Biochemist: How does a nanobody grip a surface that mixes charged side chains, hydrophobic patches and exposed backbone? Every polar group it buries gives up water and needs a new partner. Our target is an archaeal protein of the ribosomal eL8/eL30/eS12/Gadd45 family.

Target: MAEQVSVAELKKVLKGDKVVIGTQRTLKELKRGAVERVFVTANCPASVEADIDHYSRLSGAEKVKLSLPNEELGVICKKPFSISVVSLLKA

Starting nanobody: QVQLVESGGGSVQAGGSLRLSCAASGSLSSLSIVGWFRQAPGKEREGVAALRLRYGLTYYADSVKGRFTVSLDNAKNTVYLQMNSLKPEDTALYYCAAILRGSYFDDSIKAYVYWGQGTQVTVSA

A model of the two together, with the target as the first chain:
């Protein structure tokens, strides 16, 4: 049984002030050990997801695979581009 | 594989209107977002407006909200930027650009991988 993060739960997380949008910024924060949780979309490219997996394991960040595609995450984040990765920084 | 060509630029007095066109070669179905950017001399390129093709959602920079409208003519594979109430500050080279469907780039400007050559808009006082 796979756990799912609902769109409503995701929107609540994204309202916080510790949110980093985007693959490059997330990888930077993962390498610094600053990330509590990272979200990747269903269609996140395999190479990007592999890097996210690698640095999440090293830093102990929780990785969550979303069921929605990057185009929809872009809509949810209200950005004029697709978003494959978002992260929540440690408090 | 997709080429974008802007047209409709020109000179106009403040308060005037222009409509820019962005004609796409090939199918719009391969694109997720078409955006308009502008660059004034000595300034960085900035986003002006964008249209999500699948959802019909529009985005505008605060400086143009209420004055500019982006729209789509699907039959002509053309996205328009209607610019009303133009100000001298709107003087710039205007580009259209596009994001592919399924794009994984999530940096605002790097996500746009197709770019037109630009069309000049000059607004005199």
């Amino acid at each position: 049984m796979a756990e799912q993060v609902s769109v409503a739960e995701l929107k609540k997380v994204l309202k916080g002030d510790k949110v980093v949008i985007g693959t490059q910024r997330t990888l930077k924060e993962l390498k610094r050990g600053a990330v509590e949780r990272v979200f990747v979309t269903a269609n996140c490219p395999a190479s990007v997801e592999a890097d996210i997996d690698h640095y999440s394991r090293l830093s102990g960040a929780e990785k969550v695979k979303l069921s929605l595609p990057n185009e929809e995450l872009g809509v949810i984040c209200k950005k004029p581009f697709s978003i494959s990765v978002v992260s929540l920084l440690k408090a | 594989q997709v080429q974008l060509v802007e047209s409709g630029g020109g000179s106009v007095q403040a308060g005037g209107s222009l409509r820019l066109s962005c004609a796409a070669s090939g199918s719009l179905s391969s694109l997720s977002i078409v955006g308009w950017f502008r660059q004034a001399p000595g300034k960085e390129r900035e986003g002006v407006a964008a249209l999500r093709l699948r959802y019909g959602l529009t985005y505008y920079a605060d400086s143009v909200k209420g004055r500019f409208t982006v729209s789509l003519d699907n039959a002509k594979n053309t996205v328009y930027l209607q610019m009303n109430s133009l100000k001298p500050e709107d003087t710039a080279l205007y580009y259209c650009a596009a994001i592919l469907r399924g794009s994984y780039f999530d940096d605002s400007i790097k996500a746009y991988v197709y770019w037109g050559q630009g069309t000049q808009v000059t607004v005199s006082a």

Structural biologist: The site includes a helix bearing target Glu71 and Val75, a loop from Lys78 to Ser84, and a patch around Thr23, Pro45 and Val48. Numbering is sequential along each chain, with no antibody scheme. All structures and binding effects here are computed, not measured.

Biochemist: What does Tyr112Trp do in the nanobody's CDR3?

Structural biologist: It is predicted to impair binding. Tyr112 hydrogen-bonds to the backbone of target Pro80. Tryptophan is bulkier and may not fit, though the model cannot place this variant reliably.

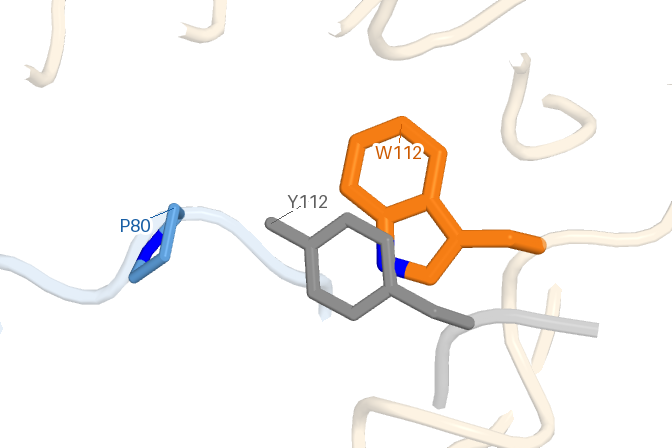
Tyr112Trp near target Pro80, with the old side chain gray, the new one orange and target residues blue. These views use one predicted model apiece and draw its polar contacts as dashes; the description keeps to bonds found in a majority of the models.

Biochemist: And Tyr59Asp, in CDR2?

Structural biologist: Less likely to bind, by the model. Tyr59 rests against target Lys79 and Pro80. Aspartate yields no dependable complex, suggesting that a charge near lysine cannot replace the ring's surface.

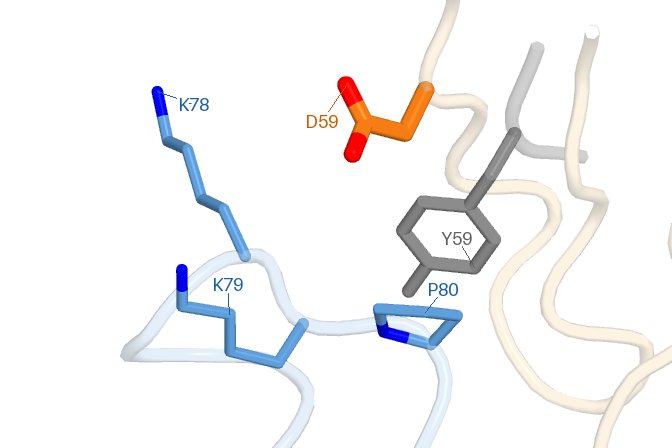
Tyr59Asp with target Lys78, Lys79 and Pro80.

Biochemist: What about Tyr112Met?

Structural biologist: That is predicted to be damaging, and the binding arrangement becomes uncertain. Flexible methionine offers target Pro80 neither tyrosine's hydroxyl nor its flat ring. The starting design remains the baseline.

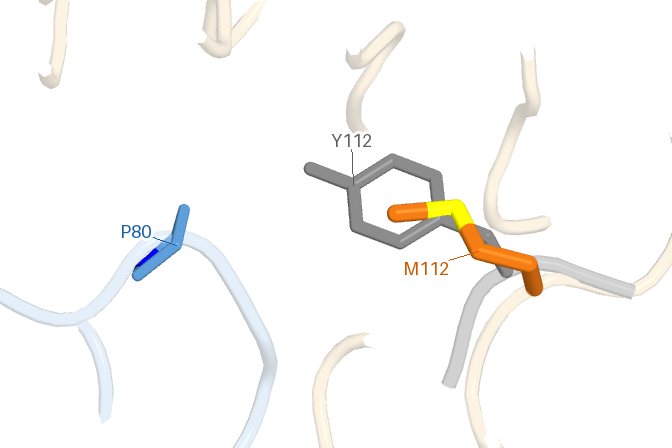
Tyr112Met beside target Pro80.

Biochemist: How does Ile99Glu fare in CDR3?

Structural biologist: It is predicted to improve binding and becomes the baseline. Isoleucine only packed against target Phe81. Glutamate keeps that contact and hydrogen-bonds to Ser82's side chain and backbone, plausibly paying for its burial. Nanobody Arg101 also gains a salt bridge to target Glu71, while nanobody Ser32 loses its hydrogen bond there.

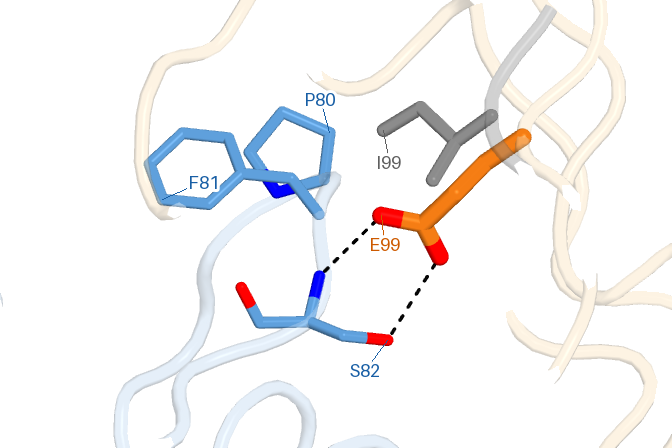
Ile99Glu with target Pro80, Phe81 and Ser82.

Biochemist: Asp106Val, in the same loop?

Structural biologist: Far less likely to bind, by the model. Asp106 nestles against target Gly22 and Ile83, hydrogen-bonding to Thr23's side chain and the backbones of Thr23 and Ser84. Valine's side chain cannot make those bonds, and no convincing complex emerges.

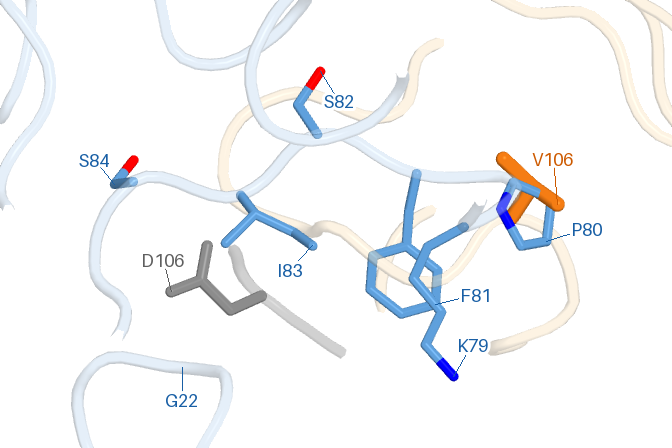
Asp106Val laid onto the earlier pose, near target Gly22, Ile83 and Ser84.

Biochemist: Suppose we pair Tyr104Ile + Tyr112Asp?

Structural biologist: Together they are predicted to be severely damaging. One tyrosine covered target Thr23, Pro45 and Val48; the other bonded to Pro80. The model has no reliable placement, and this round cannot apportion blame.

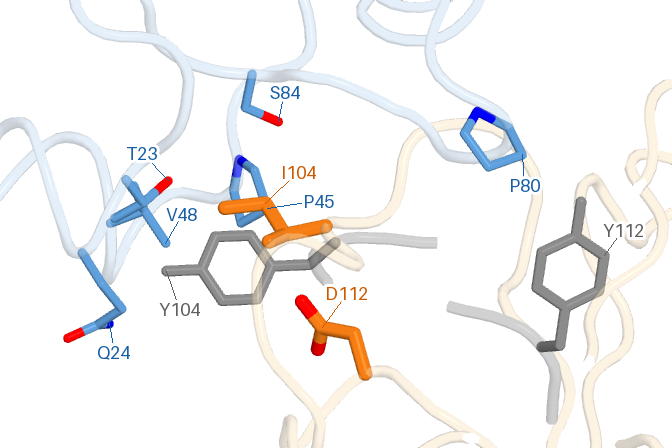
Tyr104Ile + Tyr112Asp with target Thr23, Pro45, Val48 and Pro80.

Biochemist: Arg54Lys, in CDR2?

Structural biologist: It is predicted to be tolerated, with no gain, so the baseline stands. Arginine's salt bridge to target Glu71 dwindles to a glancing contact with lysine, suggesting that the bridge contributes little.

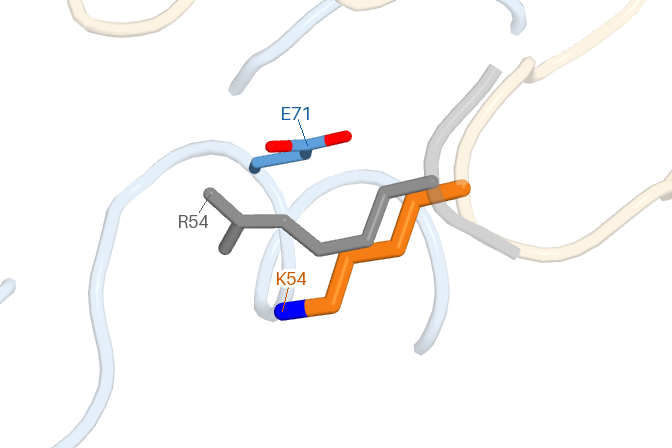
Arg54Lys beside target Glu71.

Biochemist: What happens with Tyr104Asp?

Structural biologist: Predicted binding is essentially unchanged, and we keep tyrosine. Aspartate retains the contact with target Pro45 but gives up Thr23 and Val48, so the large ring seems dispensable.

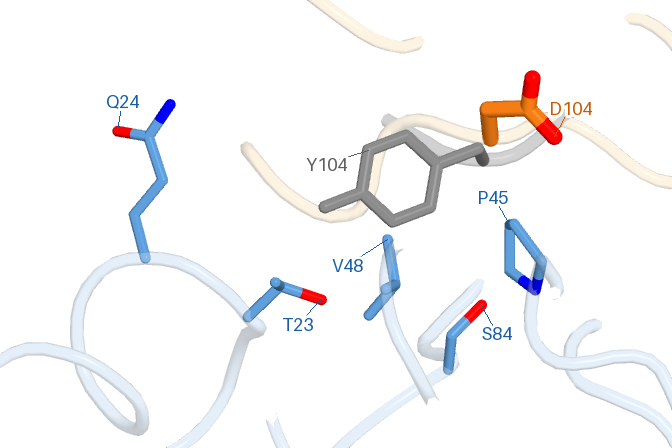
Tyr104Asp with target Thr23, Pro45 and Val48.

Biochemist: And Tyr59Ile?

Structural biologist: The substitution is predicted to impair binding greatly. In this baseline, Tyr59 lies along target Lys78, Lys79 and Pro80 and hydrogen-bonds to Lys79's backbone. Isoleucine, like aspartate, leaves the complex uncertain; tyrosine's reach, ring and hydroxyl may all matter.

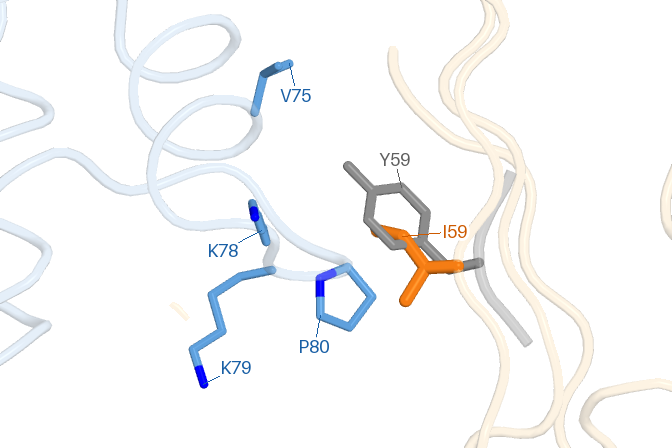
Tyr59Ile near target Lys78, Lys79 and Pro80.

Biochemist: What of Phe105Ser + Tyr112Phe?

Structural biologist: The pair is predicted to be tolerated, without displacing the baseline. Either residue at 105 merely grazes target Ser82. Phe112 loses the Pro80 hydrogen bond and only brushes Pro80 and Phe81. Elsewhere, nanobody Tyr104 gains a bond to target Thr23 while Asp106 loses bonds. Position 112 may need tyrosine's shape more than its hydroxyl, though the second substitution clouds that inference.

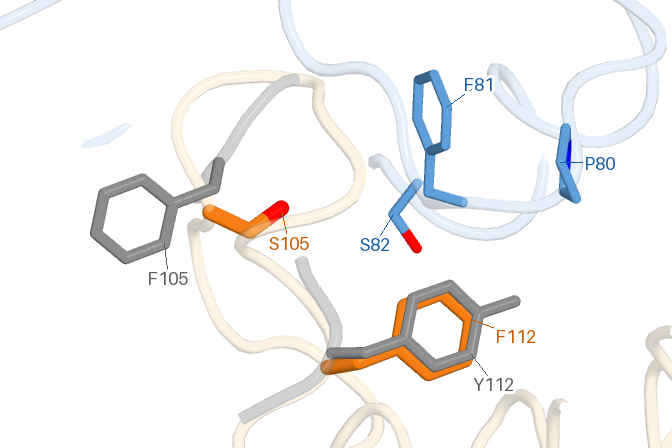
Phe105Ser + Tyr112Phe with target Pro80, Phe81 and Ser82.

Biochemist: In CDR1, Ile33Trp?

Structural biologist: By the model, that is much less likely to bind. Ile33 sits against target Pro80 and Phe81. Tryptophan probably crowds them, although there is no trustworthy pose to confirm it.

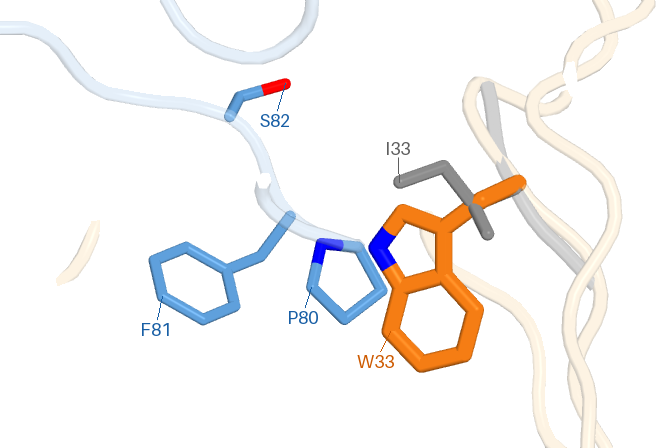
Ile33Trp laid onto the earlier pose, near target Pro80, Phe81 and Ser82.

Biochemist: How about Tyr55Leu, in CDR2?

Structural biologist: It is predicted to be neutral and is not kept. Leucine preserves tyrosine's packing against target Glu71 but loses Val75. Added packing from nanobody Phe105 and Tyr112 may offset this and other losses.

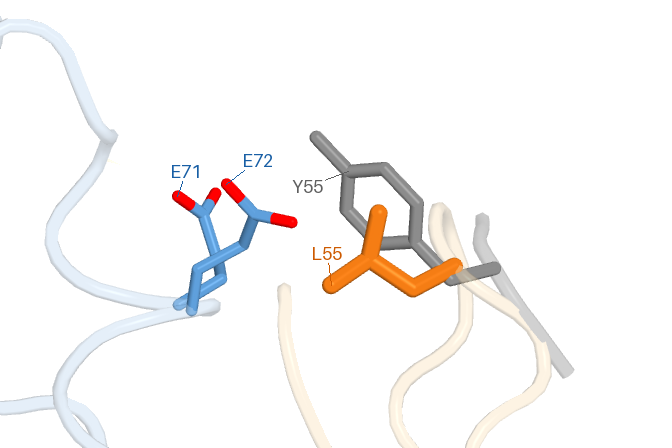
Tyr55Leu with target Glu71 and Glu72, the old binder laid onto the new pose.

Biochemist: Arg52Gly, also in CDR2?

Structural biologist: That is predicted to be advantageous, giving a new baseline. Arginine bonded to the backbones of target Glu71, Lys79 and Phe81 and packed against Gly74 and Val75; glycine scarcely reaches Glu71. The nanobody shifts, losing its Arg54 salt bridge, but its Ala50 meets target Pro80, its Tyr55 meets Pro69, and its Leu57 backbone bonds to Glu71. Perhaps arginine, despite its bonds, obstructed a better fit.

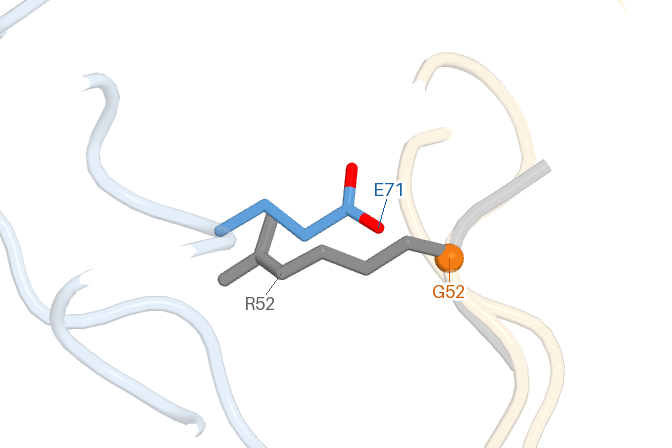
Arg52Gly near target Glu71, the old binder laid onto the new pose.

Biochemist: What does Ser103Phe do in CDR3?

Structural biologist: The model predicts impaired binding. Serine skimmed target Pro45, whereas phenylalanine finds no lasting partner. The nanobody moves, and although its Asp107 gains bonds to target Thr23, the Leu57 bond and one from Tyr104 to target Asp51 disappear. The ring may simply disturb the loop.

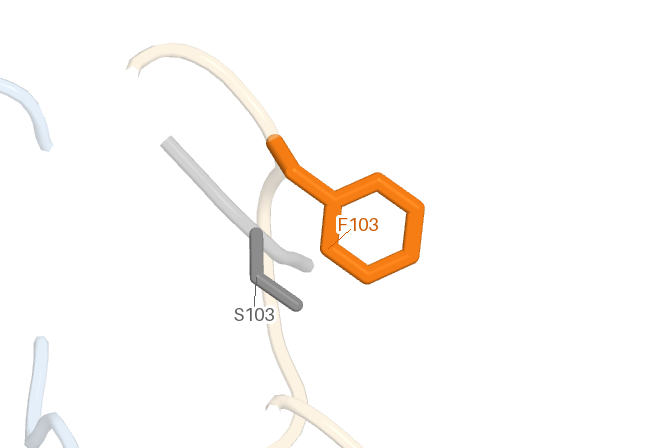
Ser103Phe, the old binder laid onto the new pose, with no target residue close enough to draw.

Biochemist: And Tyr104Val + Ile109Asn?

Structural biologist: This pair is predicted to improve binding and is carried forward. Tyr104 had been touching target Thr23, Ser47, Val48 and Asp51, bonding to the last; valine keeps only Val48. Ile109 grazed target Phe81, and asparagine grazes Pro80 too. Nanobody Leu57 and Asp107 lose bonds as well. The contacts do not explain the gain, and neither substitution can be credited alone.

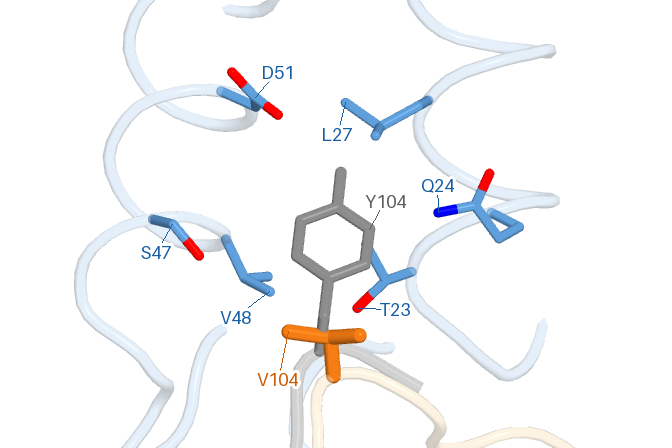
Tyr104Val with target Thr23, Ser47, Val48 and Asp51.

Biochemist: Ser108Arg, in CDR3?

Structural biologist: It is predicted to be highly damaging. Serine lies just within reach of target Phe81. A long, charged side chain may lack room there, and the model settles on no clear complex.

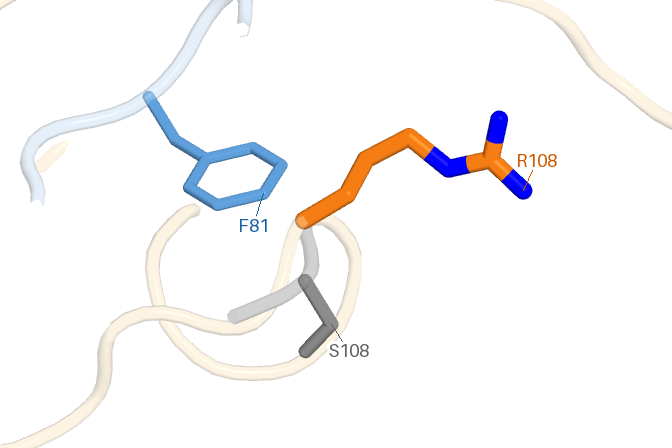
Ser108Arg beside target Phe81.

Biochemist: And Ser108Phe?

Structural biologist: Much less likely to bind, by the model. The ring does pack against target Phe81, but nanobody Asp106 loses its Ile83 contact and bonds to Thr23's side chain and Ser84's backbone. Bulk here may pry that anchor loose.

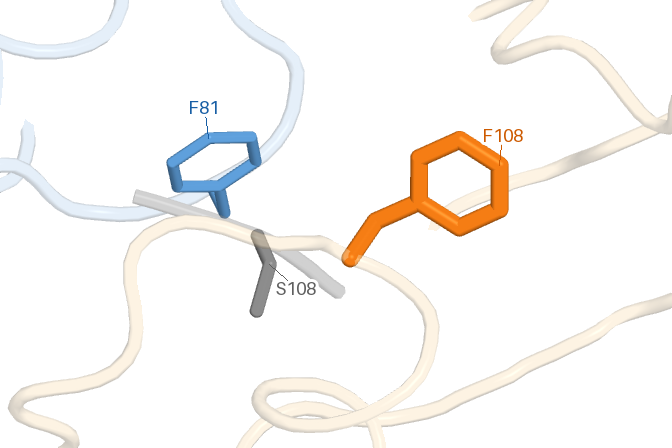
Ser108Phe beside target Phe81.

Biochemist: Which design comes out best?

Structural biologist: The one carrying Arg52Gly + Ile99Glu + Tyr104Val + Ile109Asn. It is predicted to bind far better than the start, with moderate confidence in the interface.

Final nanobody: QVQLVESGGGSVQAGGSLRLSCAASGSLSSLSIVGWFRQAPGKEREGVAALGLRYGLTYYADSVKGRFTVSLDNAKNTVYLQMNSLKPEDTALYYCAAELRGSVFDDSNKAYVYWGQGTQVTVSA

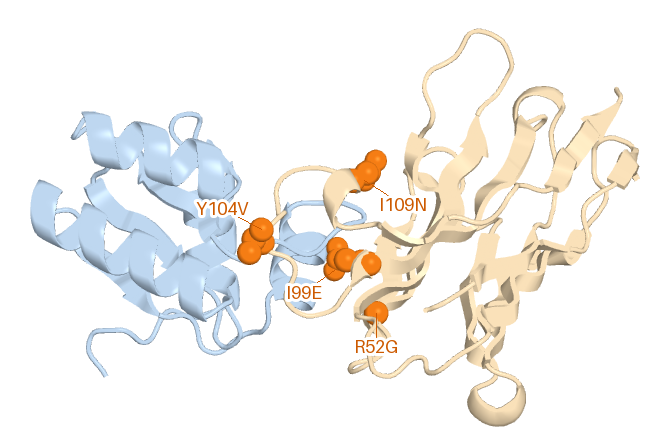
The final complex, target pale blue and nanobody pale orange, with side chains differing from the start as orange spheres.

Biochemist: So what does this target want from a binder?

Structural biologist: The predictions favor two carboxylate anchors: Asp106 bonding to target Thr23 and the backbones of Ser84 and Val85, and Glu99 bonding to Ser82. Around the target's Lys78 to Phe81 stretch, they favor Tyr59, a compact hydrophobic Ile33, and tyrosine, or possibly phenylalanine, at 112. Nanobody Tyr55 and Leu57 add packing around target Pro69, Glu71 and Glu72. Glycine is preferred to arginine at 52, and valine against target Val48 suits 104, at least alongside Asn109. The predictions discourage bulky replacements at 33, 103 and 108, losing Tyr59 or Asp106, and trading an anchor's hydrogen bonds for extra hydrophobic contact.